# Shaping an antibody interface on D-aminoacyl-tRNA deacylase

The target, D-aminoacyl-tRNA deacylase from Pectobacterium carotovorum subsp. carotovorum: MIALIQRVSSASVTVEGKVIGEIDKGLLILLGVEQGDDEQKATRLCERVLGYRIFGDDDGKMNLNVRQAGGNVLVVSQFTLVADTQRGMRPGFSRGAHPSEADRLYQYFVGQCREQGVHTETGQFAADMKVALVNDGPVTFWLQT

The starting antibody Fv: VH: QVQLQESGPGLVKPSETLSLTCTVSGFSLTNVFIHWVRQAPGKGLEWLGVILSNGFRFYNTPFTSRLTISVDTSKNQFSLKLSSVTAADTAVYYCARELNTYFDHWGQGTLVTVSS VL: EIVLTQSPDFQSVTPKEKVTITCRASQSVGKSLHWYQQKPDQSPKLLIKHATTLESGIPSRFSGSGSGTDFTLTINSLEAEDAATYYCQQTYGSIVTFGQGTKLEIK

The predicted pose of the binder on its target:
């Protein structure tokens, strides 16, 4: 399971001209579900994402996680993260989970973020989403379990 | 009542484009996916592909260059186009509804014959 | 690509016998394997979902077992109406595949 995380000062998801999820300070989490993923991998990835030290402390060092920084999370399903990009100019998606399973584990991951006490906003699985963000840094990490 | 109905020409000439429509009714398009499957005479089932609500498409590997699946949500219609057809594309074409990974409802199928 | 291999390809069986059909996946598919029945000139019909769960309205003589790579469809007392072709299907990945089919015929 893959999480591409970006530290943001703001992020939002718009579907059909309506904002359906937004946060101020926090993480934009682009989540990709792979074949073989399960609840254990989703739980572990959630722990790693929420515990990742990428927010500045009073000395400007990246010593704080999103919870310690008082940030929120916006979780967006992004199955293109599982693309095989090693050949040609066309991505392959054979490593991706089936769409219905990807949605199930996406919802489970969102639930895990909320169980950890983090305010969690979401996109809409497989919708035509406009994702707006201000990357604060920039700071971007690719996490995988 | 959940209903899926395939329609289109029964005969297509070689090298031309096969074009089919699946009209659906009796359920919301929310949280379900419509797949295309075909079956050559006397042969097994072959999955062709699916389209997601955002327009993203998953195609079976042999068809990635020839297959286009689309949706018109205002008409509850799914479309299949297969270009450059040969006799090997002669089959019964089905649309099927996926719920929670399994296909719980299938259309009756429409036979397409590719003949010169 | 995940290949599903069914066995046997064809079986002629006597009514009231127990019938076993196997499906072997080329890699683990967990429980993301489903069974369908197709009678002549009809659309496929869902029998078993998620390897073991009987679909509503399907007779209890049908059962499914297995996980990972080895799966079994069982008919515990074959009836004449069970003459059909049976397919396994995996939905583990973004590419869906079917087994080649098993044709059951009544003696």

HC and LC mark heavy- and light-chain residues, numbered sequentially along each chain; unmarked residues belong to the target. Every structure and binding verdict here is computed, not measured.

The site centres on His98, Pro99 and Ser100, where a loop enters a helix. HC Glu98 hydrogen-bonds to His98 and Ser100, while HC Phe33, Leu52, Phe56 and Phe58 together cover Phe79 and Pro99. HC Asn54 meets the Ala126 loop, and LC Tyr92 rests against Gln35 and Gly36. Each candidate is compared with the reference, the best design so far.

## Around His98 and Pro99

Incorporating HC histidine 35 to threonine is predicted to leave affinity about the same. The histidine only grazes His98, and threonine makes no lasting contact. Nearby gains and losses may cancel, and the reference stays.

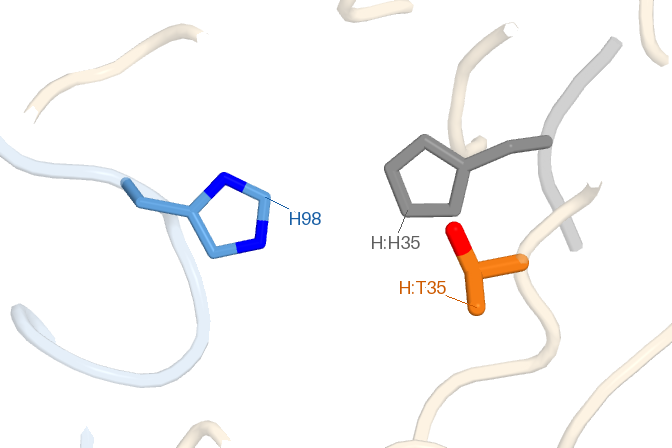
HC histidine 35 to threonine beside His98, with the old side chain gray, the new orange and the target blue. The close-ups each come from a single predicted structure, whose polar contacts are dashed; the discussion ignores those that don't recur across predictions.

The next candidate changes HC asparagine 54 to tryptophan, LC tyrosine 92 to histidine and LC serine 94 to methionine; the predicted verdict is destabilizing. All three original residues hydrogen-bond to the target's backbone. The candidate cannot be placed reliably, so its contacts offer no explanation.

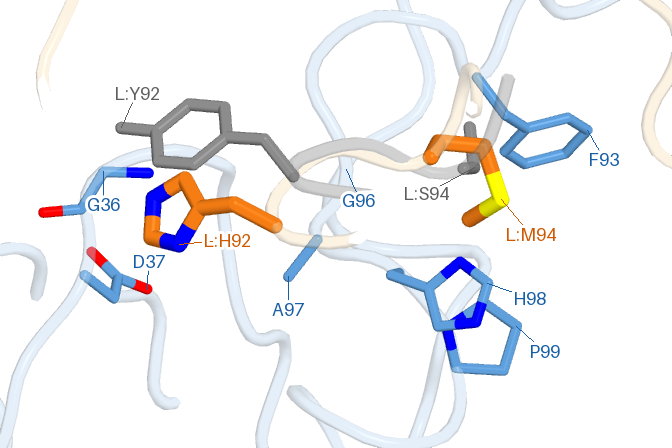
LC serine 94 to methionine and LC tyrosine 92 to histidine near Gly36, Phe93, Gly96 and His98.

Carrying HC glutamate 98 to aspartate, HC leucine 99 to serine and LC glutamate 55 to glutamine, the modelled complex appears more stable than the reference. The shorter acid keeps its bonds to His98 and Ser100, HC Ser99 brushes Ser100, and LC position 55 stays out of contact. HC Phe33 gains Ser100 and Phe125, and the HC Thr101 backbone bonds to Ser100, although some LC hydrogen bonds disappear. A closer HC fit may explain the gain. All three edits are carried forward.

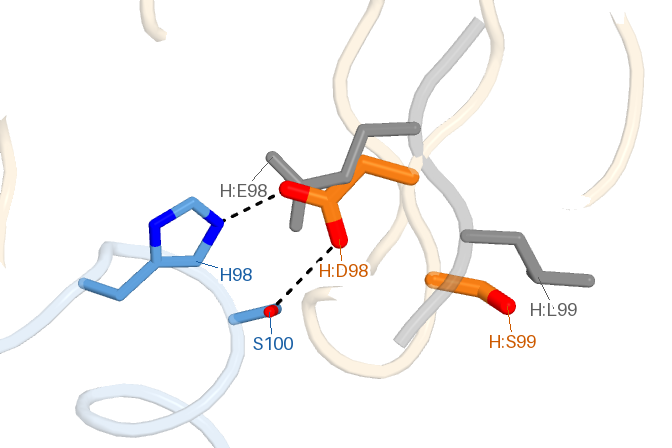
HC glutamate 98 to aspartate and HC leucine 99 to serine beside His98 and Ser100.

Incorporating HC phenylalanine 33 to valine and HC histidine 35 to methionine is expected to reduce affinity greatly. The phenyl ring spans Pro99, Ser100 and Phe125, which valine is probably too small to do. With paired edits and no trustworthy structure, that remains an inference.

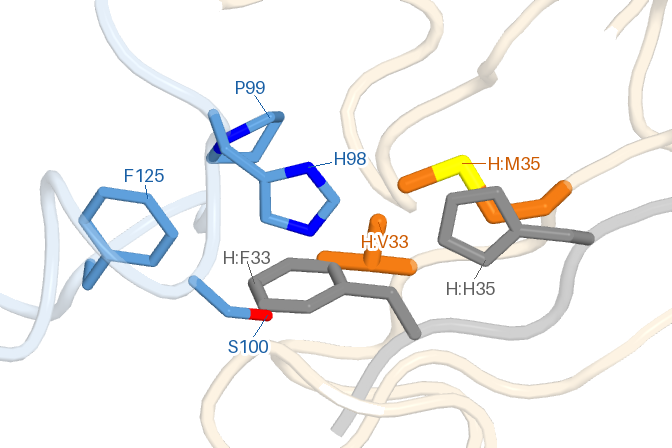
HC phenylalanine 33 to valine and HC histidine 35 to methionine near His98, Pro99, Ser100 and Phe125.

## The helix face and the Ala126 loop

For HC asparagine 31 to tyrosine with HC threonine 101 to arginine, the computed verdict is strongly destabilizing. The asparagine skims Asp103, while the threonine sits against His98. The larger replacements may crowd the helix, but no dependable arrangement emerges to confirm this.

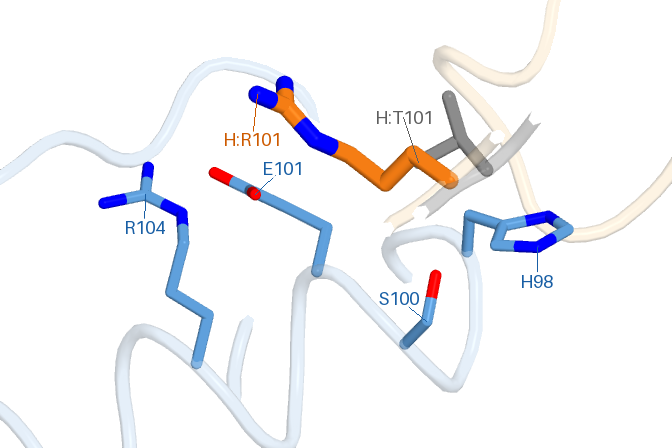
HC threonine 101 to arginine near His98, Ser100, Glu101 and Arg104.

With HC asparagine 54 to serine, HC phenylalanine 58 to histidine and HC threonine 101 to asparagine, the modelled complex appears far less stable than the reference. HC Asn101 gives up His98 but adds hydrogen bonds to Ser100 and Glu101. Meanwhile, HC Ser54 loses the backbone bond to Ala126, and HC positions 56 and 58 both leave Phe79. The new polar contacts apparently cannot repay these losses.

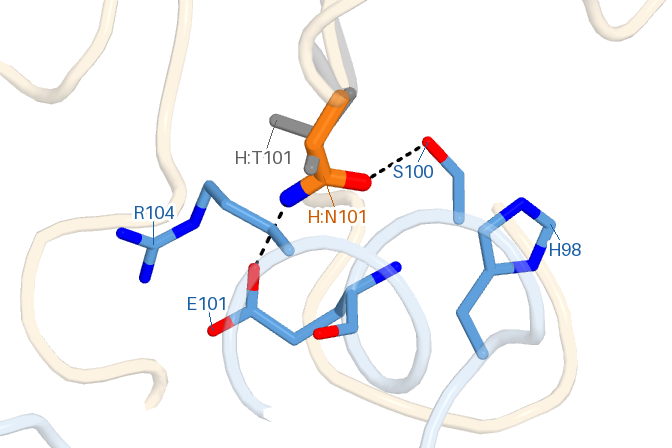
HC threonine 101 to asparagine near His98, Ser100 and Glu101, with the old binder overlaid on the new pose.

Incorporating HC leucine 52 to serine, HC serine 53 to glutamine and LC glycine 93 to proline is predicted to reduce affinity sharply. The new contacts are uncertain. However, serine lacks the hydrophobic bulk that leucine sets against Phe79, Pro99 and Ala126, and proline constrains a backbone that bonds to His98 in the reference. Either could matter.

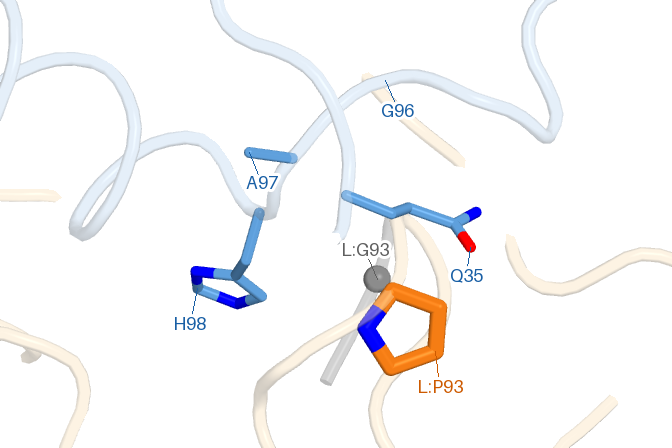
LC glycine 93 to proline near Gln35, Gly96, Ala97 and His98.

For HC serine 53 to isoleucine with HC threonine 101 to glutamine, the predicted verdict is stabilizing. Isoleucine turns a glancing contact with Ala127 into packing. Glutamine keeps the His98 contact and the backbone bond to Ser100, and its longer side chain hydrogen-bonds to Glu101. LC Tyr92 also regains a bond to the Gly36 backbone. Both edits enter the reference.

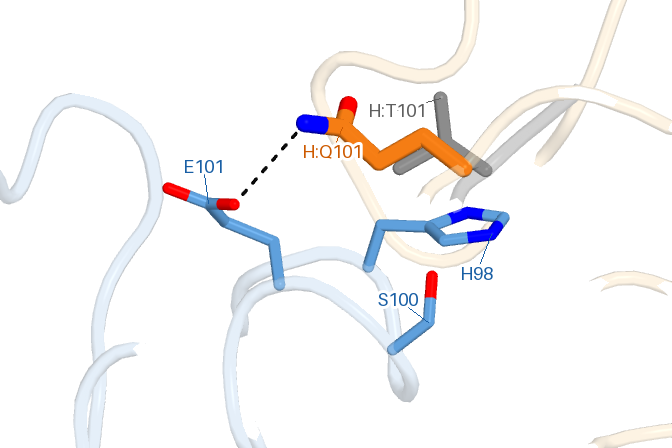
HC threonine 101 to glutamine beside His98, Ser100 and Glu101.

Carrying HC leucine 52 to asparagine, HC asparagine 100 to serine and HC glutamine 101 to threonine, the modelled complex appears less stable than the reference. Leucine's packing against Pro99 and Ala126 fades, the Glu101 bond goes, and HC Asn54 trades Ala126 for Gln124. HC position 100 is marginal before and after, so the other edits are likelier causes.

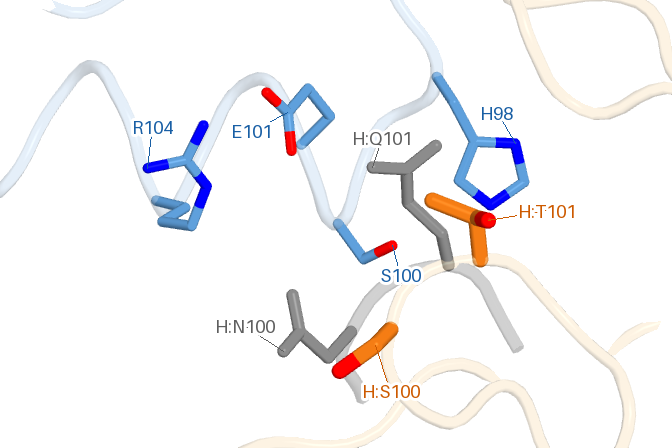
HC glutamine 101 to threonine and HC asparagine 100 to serine near His98, Ser100, Glu101 and Arg104.

Incorporating HC phenylalanine 33 to tyrosine, HC serine 99 to glutamate and LC tyrosine 92 to serine is expected to reduce affinity. HC Tyr33 keeps its ring contacts and bonds to Asp103, while HC Glu99 stays peripheral. LC Ser92 bonds to Gln35 but gives up the ring's packing against Gln35 and Gly36, which may outweigh the gains.

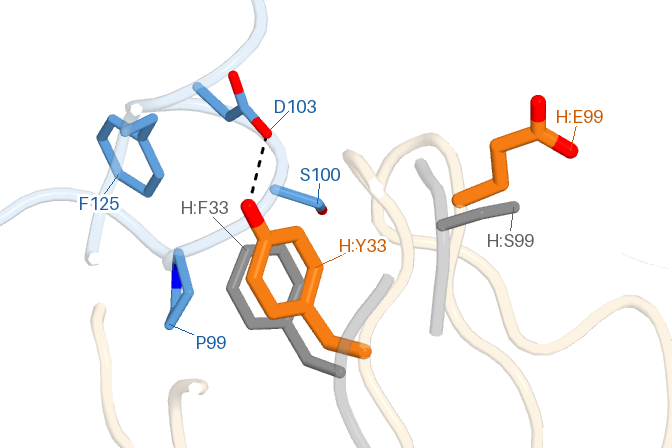
HC phenylalanine 33 to tyrosine and HC serine 99 to glutamate near Pro99, Ser100, Asp103 and Phe125.

For HC asparagine 31 to histidine alone, the computed verdict is stabilizing. Asparagine simply lies against Asp103, whereas histidine hydrogen-bonds to it and extends to Gln107. HC Phe33 now meets Asp103 too. The imidazole seems to suit this acidic spot by offering both a donor and a flat packing surface. The edit is carried forward.

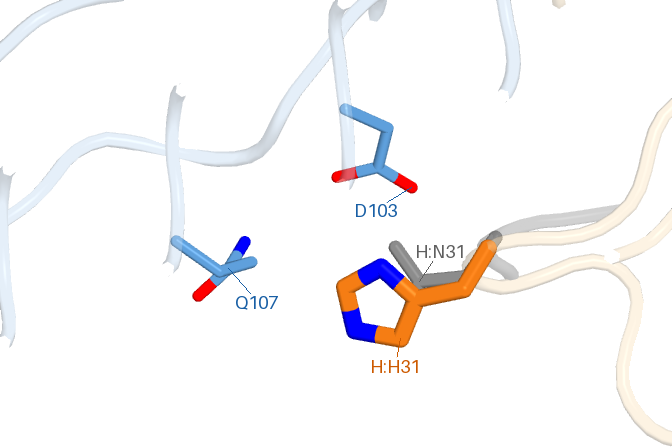
HC asparagine 31 to histidine beside Asp103 and Gln107.

Carrying HC glutamine 101 to isoleucine, the modelled complex appears less stable than the reference. Isoleucine still touches His98 and Glu101, but its side chain cannot hydrogen-bond. This suggests that glutamine's polar tip matters, although HC His31 and HC Ile53 also lose packing.

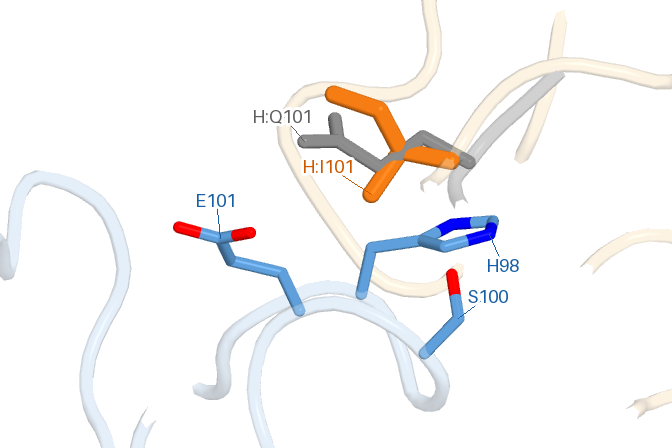
HC glutamine 101 to isoleucine beside His98, Ser100 and Glu101.

Incorporating HC isoleucine 53 to threonine, HC glutamine 101 to glycine and LC serine 94 to alanine is predicted to reduce affinity. Threonine swaps Ala127 packing for a bond to the Ala126 backbone, and LC position 94 remains in loose contact. Glycine keeps only the backbone bond to Ser100, so losing His98 and Glu101 plausibly contributes.

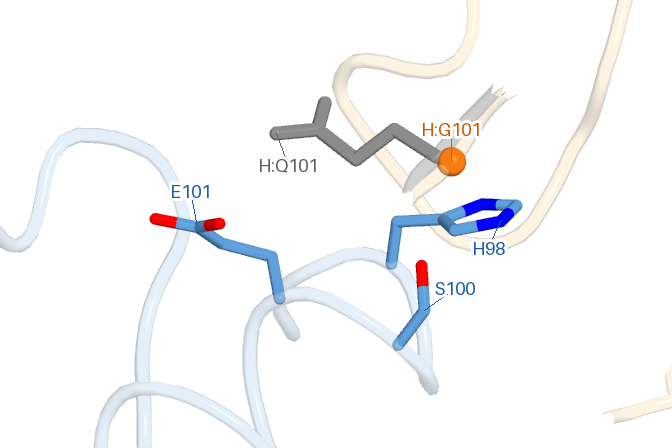
HC glutamine 101 to glycine beside His98, Ser100 and Glu101.

## The LC loop and the Phe79 patch

For LC threonine 91 to asparagine, the predicted verdict is strongly destabilizing. Both residues lie against His98, but HC Gln101 shifts its packing from His98 to Ser100, HC His31 loses Gln107, and HC Phe33 loses Asp103. Threonine's branched shape may help seat the interface, though the contacts do not fully explain so large a drop.

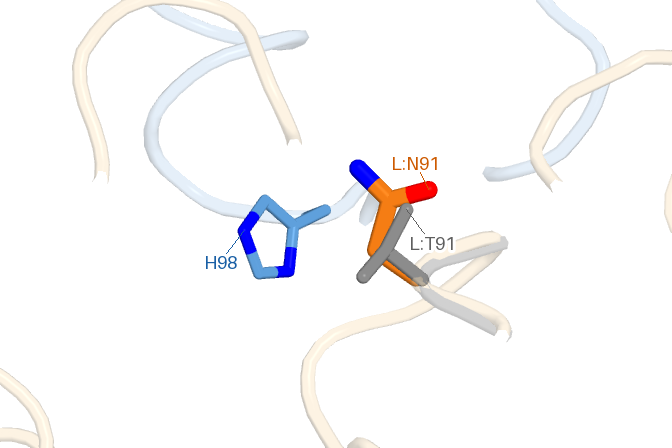
LC threonine 91 to asparagine beside His98.

With LC glycine 93 to glutamine, the modelled complex appears less stable than the reference. The backbone bond to His98 survives and glutamine adds a bond to Gln35, yet HC His31 again loses Gln107 and HC Phe33 loses Asp103. Glycine may allow a loop shape that neither glutamine nor proline adopts easily.

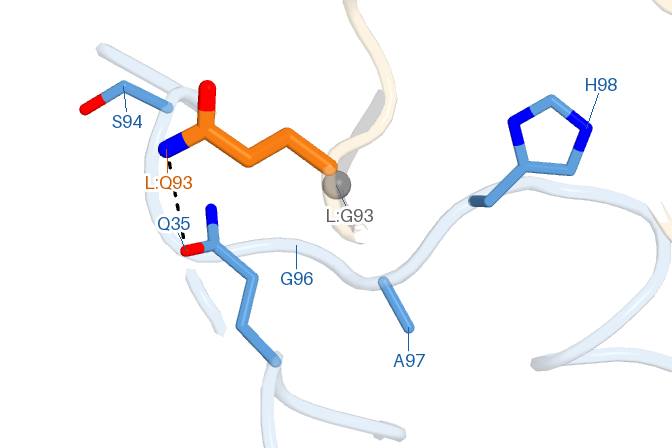
LC glycine 93 to glutamine near Gln35, Gly96, Ala97 and His98.

Incorporating HC phenylalanine 58 to tyrosine is expected to leave affinity essentially unchanged. The ring keeps Pro99 but leaves Phe79, and the hydroxyl finds no bonding partner on the target. The reference stays.

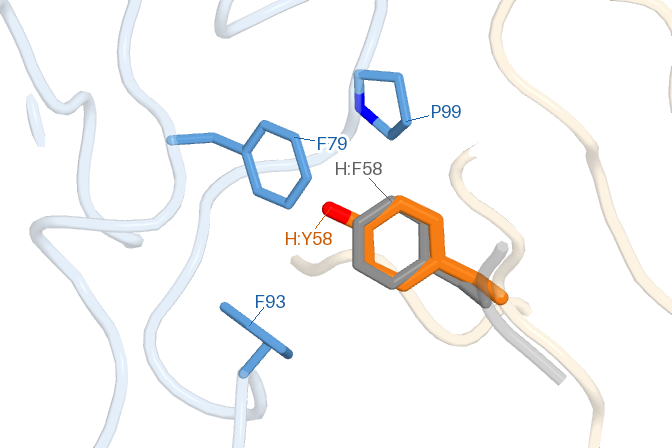
HC phenylalanine 58 to tyrosine near Phe79, Phe93 and Pro99.

## The whole interface

The best design overall: VH: QVQLQESGPGLVKPSETLSLTCTVSGFSLTHVFIHWVRQAPGKGLEWLGVILINGFRFYNTPFTSRLTISVDTSKNQFSLKLSSVTAADTAVYYCARDSNQYFDHWGQGTLVTVSS VL: EIVLTQSPDFQSVTPKEKVTITCRASQSVGKSLHWYQQKPDQSPKLLIKHATTLQSGIPSRFSGSGSGTDFTLTINSLEAEDAATYYCQQTYGSIVTFGQGTKLEIK

It carries HC His31, Ile53, Asp98, Ser99 and Gln101, plus LC Gln55. Its predicted binding is far better than that of the starting design, with moderate confidence in the modelled interface.

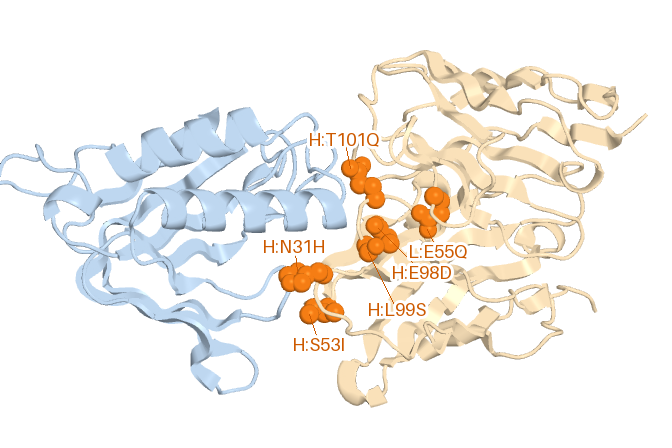
The final complex, with the target pale blue, the binder pale orange and side chains that differ from the start as orange spheres.

Along the target's helix, the predictions favor polar side chains of suitable reach: HC His31 for Asp103, HC Gln101 for Glu101, and an acid at HC position 98 for His98 and Ser100. Single edits support the first two, while aspartate is tested only in combination.

Over Phe79, Pro99 and the Ala126 loop, they favor aromatic rings at HC positions 33, 56 and 58, aliphatic side chains at HC positions 52 and 53, and the backbone bond of HC Asn54, though this evidence comes mostly from contacts and grouped edits. Beside His98 and Gly36, they favor keeping LC Thr91, Tyr92 and Gly93.

They argue against shrinking the hydrophobic cover, removing the polar tip of HC Gln101, or enlarging LC positions 91 and 93. An added hydrogen bond is a poor guide by itself, since several candidates gain one, lose packing, and are predicted to bind less well.